The target is a NIL domain-containing protein from cyanobacteria (Cyanophyceae). Its binding site combines a helix, several largely hydrophobic stretches of strand, and the neighbouring loops.

The target sequence, possibly one domain of the protein, is: MTIDTRPITKDVKIRIPEDLHDEPVISQLISQYGVVVNIVSASLGAHAGSGWFHLNLTGNAAQIQTAIAYLNDLDIEIWEDHHDPNTAL

The starting design is an 86-residue helical minibinder: GKEEIIKAVKLVFGNYFNSFLSQFEDRLDDEEAEEIKKEYEEFIEDVFEKIRNSDLSEDDLEEFANEQIKKFIERFNELMRVLLSR

All structures and effects on binding here are computed rather than measured, and may be mistaken.

Two binder helices make contact. Helix 1 runs from target Ala48 and Gly49 across Phe53 to Ile26 and Ile30, while helix 3 follows the target strand from Ile39 to Leu44. Each mutant is compared with its parent, the best design so far.

Y16F with D26S leaves predicted binding about the same. Phenylalanine rests against target Ile39 as binder Tyr16 does, and binder position 26 has no lasting contact in either form. The tyrosine hydroxyl seems dispensable, although the mutant does lose the hydrogen bond from binder Asn77 to the target's Ile39 backbone.

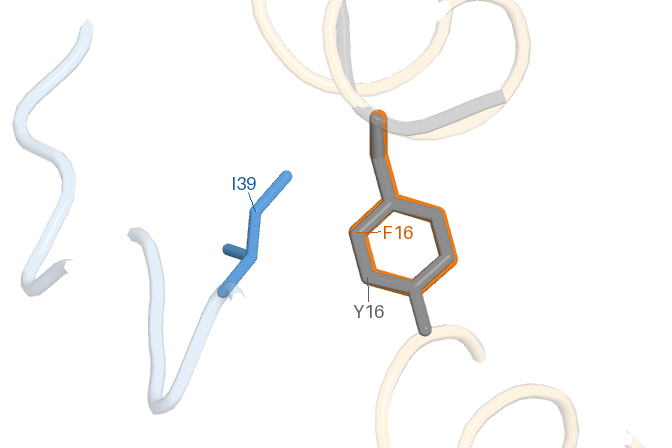
Y16F beside target Ile39, with the old side chain gray, the new one orange and the target blue. Only one of the repeated predictions is pictured each time, with dashes for its possible hydrogen bonds; the text goes by what most predictions agree on, which may be fewer bonds.

Q23M with I69L is predicted to impair binding severely. Binder Gln23, on helix 1, touches target Ile30 and hydrogen-bonds to the backbone of target Val37. Methionine keeps the packing but has no amide to donate that bond. On helix 3, Leu69 meets the same target residues as isoleucine, Ala42 to Leu44, while contacts shift along helix 1. The missing hydrogen bond is a plausible cause, but the two replacements cannot be separated.

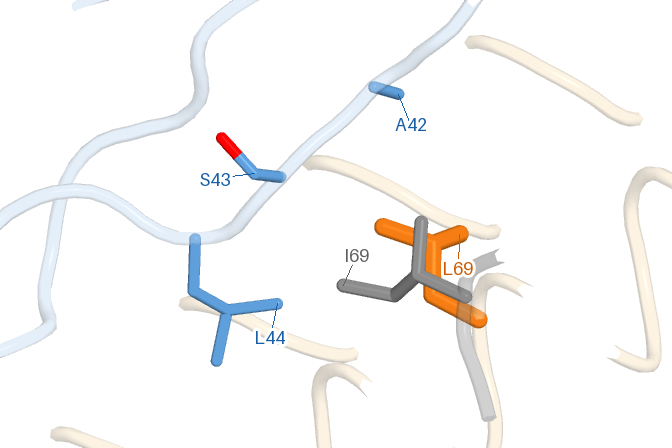
I69L beside target Ala42, Ser43 and Leu44.

The mutant carrying Q23V and A65Y is far less likely to bind, by the model. It has no reliable placement on the target, so its contacts are unknown. Valine cannot supply the side-chain hydrogen bond of Gln23, and tyrosine adds a large ring where binder Ala65 only grazes target Leu44. Either could be responsible.

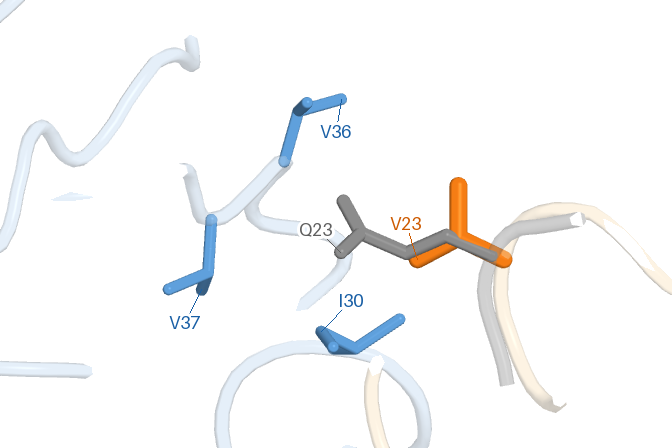
Q23V laid onto the parent's pose, with target Ile30, Val36 and Val37.

I69Y alone is expected to reduce affinity greatly. The parent's isoleucine lies against target Ala42, Ser43 and Leu44, whereas the mutant finds no convincing bound arrangement. A helix lying close against a strand probably leaves too little room for a rigid aromatic ring.

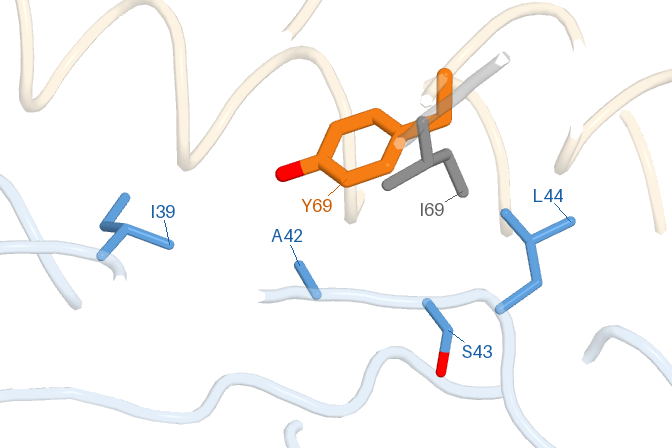
I69Y with target Ile39, Ala42, Ser43 and Leu44.

With I69P and N77H, the modelled interaction gets much weaker. Proline only brushes target Ala42 and Leu44, and histidine loses the bond that Asn77 makes to the target's Ile39 backbone. Binder Glu62, Asn66 and Ile73 also give up contacts along the strand. Proline lacks the backbone NH that a helix needs, so it may distort helix 3, though N77H could share the blame.

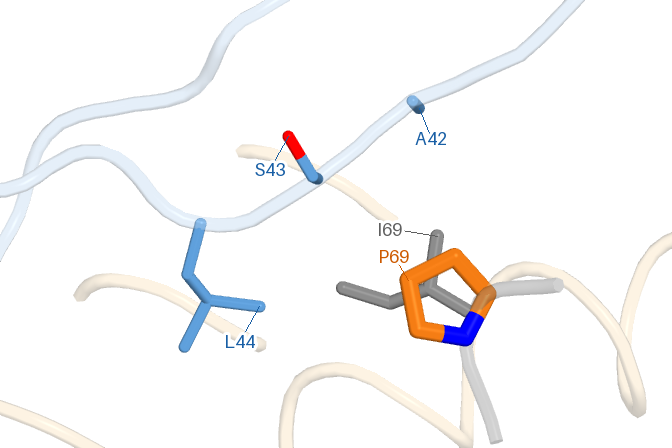
I69P beside target Ala42, Ser43 and Leu44.

E4R is predicted to be harmless, with no clear gain. Near the start of helix 1, glutamate leans on target Ala48. Arginine hydrogen-bonds to that residue's backbone and forms a salt bridge with target Glu18, while binder Lys7 and Val9 gain packing. Such polar pairings may add little because they compete with water.

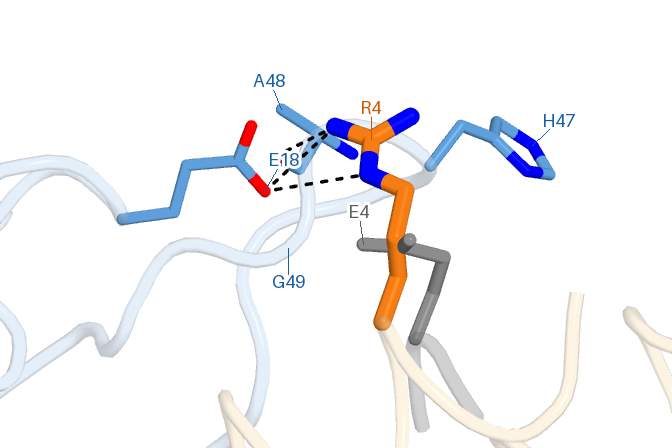
E4R with target Glu18, His47, Ala48 and Gly49.

N18L is predicted to improve binding, and this mutant becomes the parent. Binder Asn18, on helix 1, has a backbone hydrogen bond with target Ser27, whereas leucine only skims target Pro24 and Ser27. These contacts do not explain the gain. One possibility is that leucine, a better helix former than asparagine, steadies helix 1.

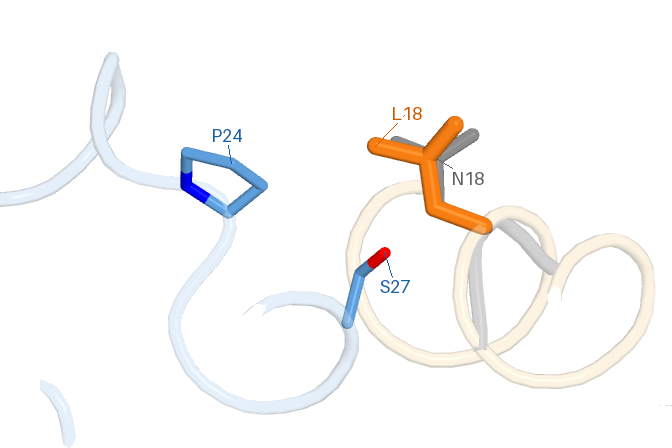
N18L beside target Pro24 and Ser27.

Combining A8R with Q23A is expected to reduce affinity sharply, and the complex can no longer be modelled with confidence. In the parent, binder Ala8 sits against target Gly49, where a long arginine may not fit. Alanine at binder position 23 also cannot make the side-chain bond to target Val37, so there are two plausible causes.

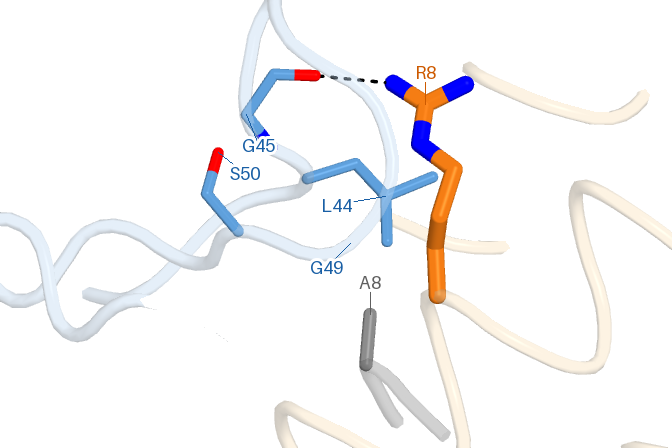
A8R with target Leu44, Gly45, Gly49 and Ser50.

The modelled interaction gets weaker with S22A and I69L. Binder Ala22 touches target Ser27 and Ile30 but lacks serine's hydrogen bond to Ser27. Binder Leu69 and Glu62 lose target Leu44, and binder Ile73 loses target Ser41 and Ala42. Leucine is the same size as isoleucine but branches differently, which may loosen the fit of helix 3, although its effect is not isolated here.

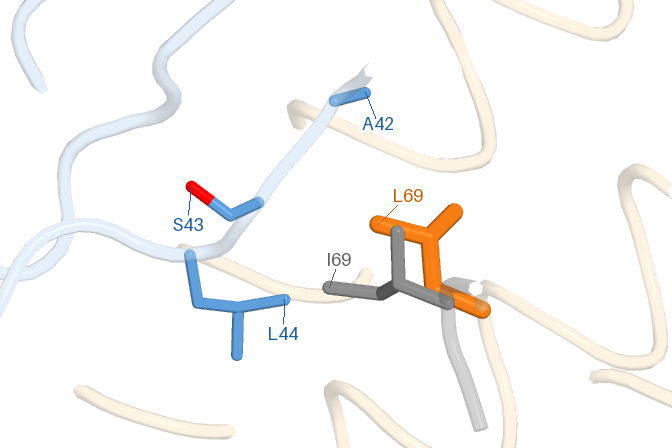
I69L with target Ala42, Ser43 and Leu44.

N66Q is predicted to be harmful. On helix 3, glutamine preserves asparagine's packing and backbone hydrogen bond with target Leu44, but drops target Ser43. Binder Ala65 also loses target Leu44, and binder Ile73 loses target Ser41. In this parent, the extra methylene may nudge the helix away from the strand.

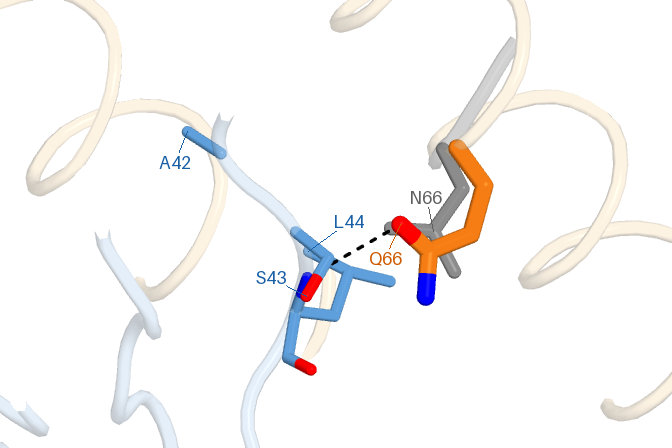
N66Q beside target Ala42, Ser43 and Leu44.

Expected affinity hardly changes with K7R. Both lysine and arginine reach from helix 1 to form a salt bridge with target Glu18, and arginine adds some packing against it. Either positive side chain appears to serve.

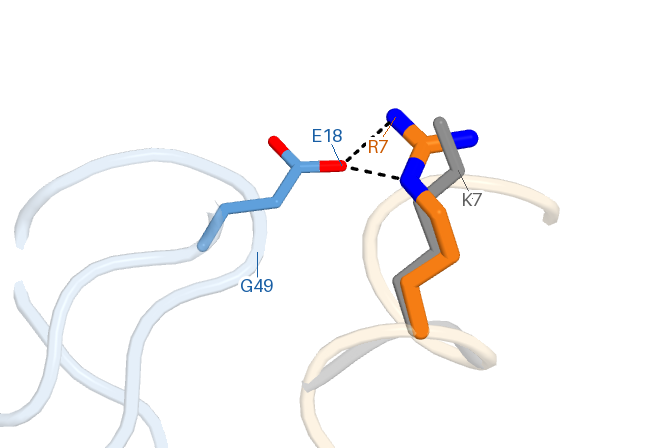
K7R with target Glu18 and Gly49.

V12Y makes the design far less likely to bind, by the model. Binder Val12, on helix 1, nestles against target Phe53, but the tyrosine mutant yields no trustworthy complex. The likely reading is that this hydrophobic spot cannot accommodate a long ring with a polar tip.

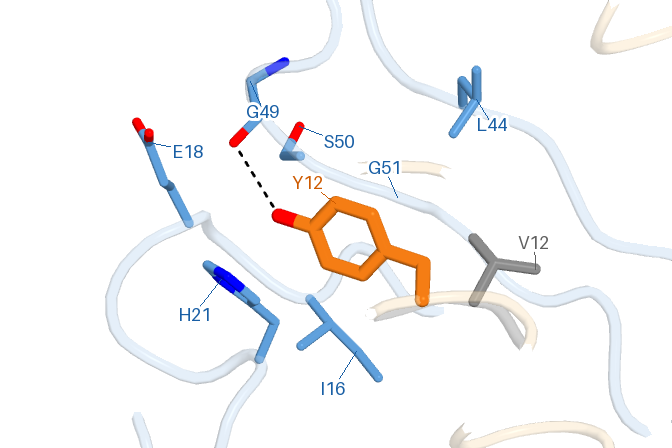
V12Y among target Ile16, Glu18, His21, Leu44 and Gly49 to Gly51.

A8G with I44V is expected to enhance affinity, and both replacements join N18L in the parent. Where binder Ala8 presses on target Gly49, glycine lightly touches target Leu44, Gly49 and Ser50. The binder's own position 44, on helix 2, makes no steady target contact before or after, and binder Ala65 loses target Leu44. The contacts offer no clear explanation. Glycine might give the target loop room, or valine might adjust the binder's fold.

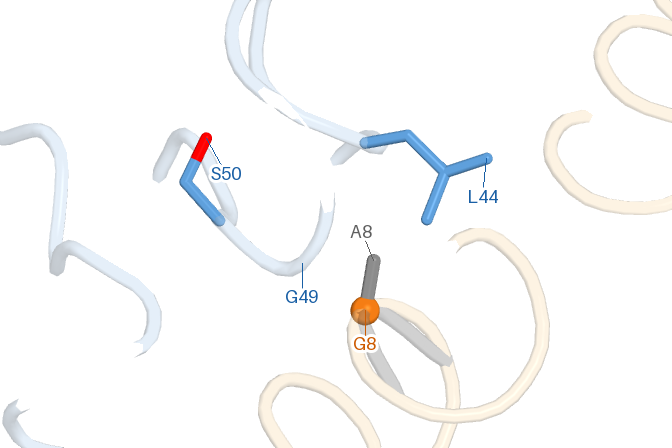
A8G beside target Leu44, Gly49 and Ser50.

E62F is predicted to be neutral. Glutamate and phenylalanine both lie against target Leu44 from helix 3, so the more hydrophobic side chain finds no new partner. Binder Glu4 also comes close to target Glu18, and their repulsion could offset a small benefit.

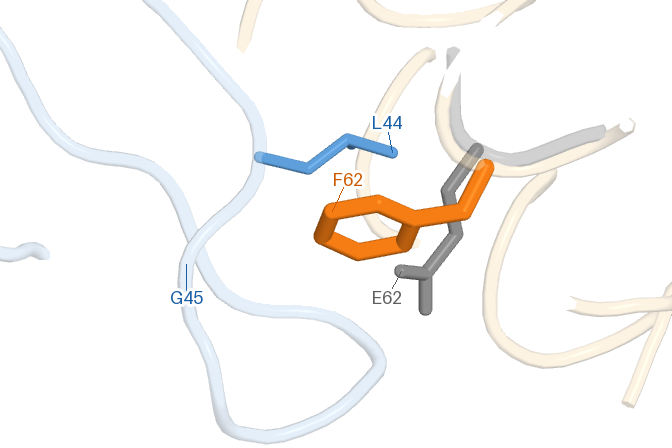
E62F with target Leu44 and Gly45.

Together, S22A and N66Q leave the modelled interaction about as strong as before. Binder Ala22 keeps target Ile30 but loses the bond to Ser27, and binder Glu62 and Ile73 shed some packing. This time Gln66 retains target Ser43 as well as its contacts with Leu44. The earlier cost of N66Q therefore seems to depend on context, and the Ser22 hydroxyl looks nonessential.

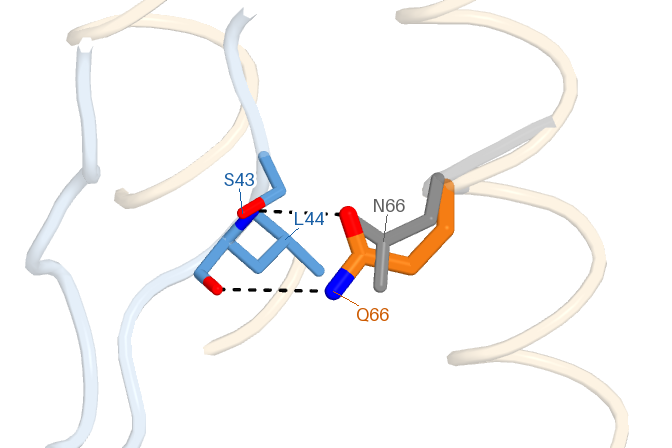
N66Q beside target Ser43 and Leu44.

S19G with Q23L is predicted to impair binding. Binder Ser19 rests on target Ile26, whereas glycine makes only glancing contact with that target helix and may loosen the binder's helix 1. Binder Leu23 keeps target Ile30 but loses the bond to Val37. Every mutant that replaces Gln23 fares worse, which suggests that its amide matters, although each also carries a second replacement.

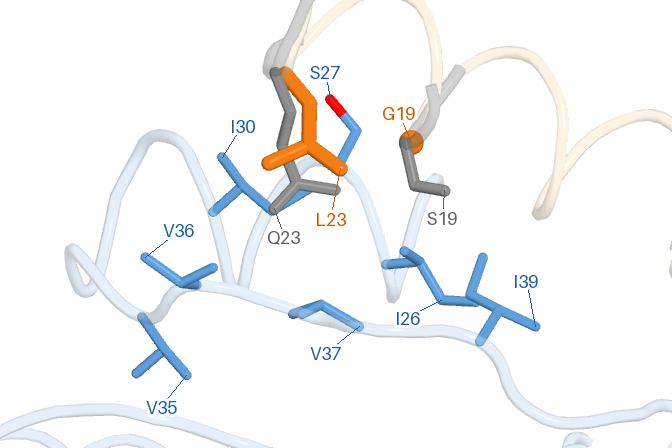
Q23L and S19G with target Ile26, Ser27, Ile30, Val37 and neighbouring residues.

The best design overall carries A8G, N18L and I44V, and is predicted to bind better than the starting design: GKEEIIKGVKLVFGNYFLSFLSQFEDRLDDEEAEEIKKEYEEFVEDVFEKIRNSDLSEDDLEEFANEQIKKFIERFNELMRVLLSR

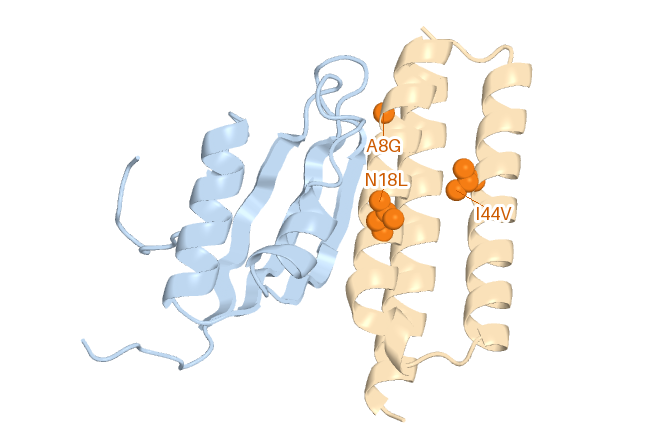
The final complex, with the target pale blue, the binder pale orange and the side chains that differ from the start as orange spheres.

For this target, the predictions favor compact hydrophobic side chains flanked by amides that hydrogen-bond to the target backbone. On binder helix 1, Leu11 and Val12 cover target Phe53, and either tyrosine or phenylalanine at position 16 meets target Ile39. On helix 3, Ile69 and Ile73 lie along target Ser41 to Leu44. Binder Asn15 bonds to target Val25 and Ile26, while binder Gln23, Asn66 and Asn77 bond to target Val37, Leu44 and Ile39, respectively. Of these amides, Gln23 has the most consistent support, and asparagine is the safer choice at 66.

The predictions also favor leucine at binder position 18, and glycine at 8 paired with valine at 44, although none of these makes firm target contact. Arginine at binder position 4 or 7 and phenylalanine at 62 are tolerated without evident benefit. The clearest things to avoid are tyrosines at binder positions 12 and 69. On the less direct evidence of paired replacements, the predictions also disfavor proline or leucine at 69, arginine at 8, and a nonpolar side chain in place of Gln23.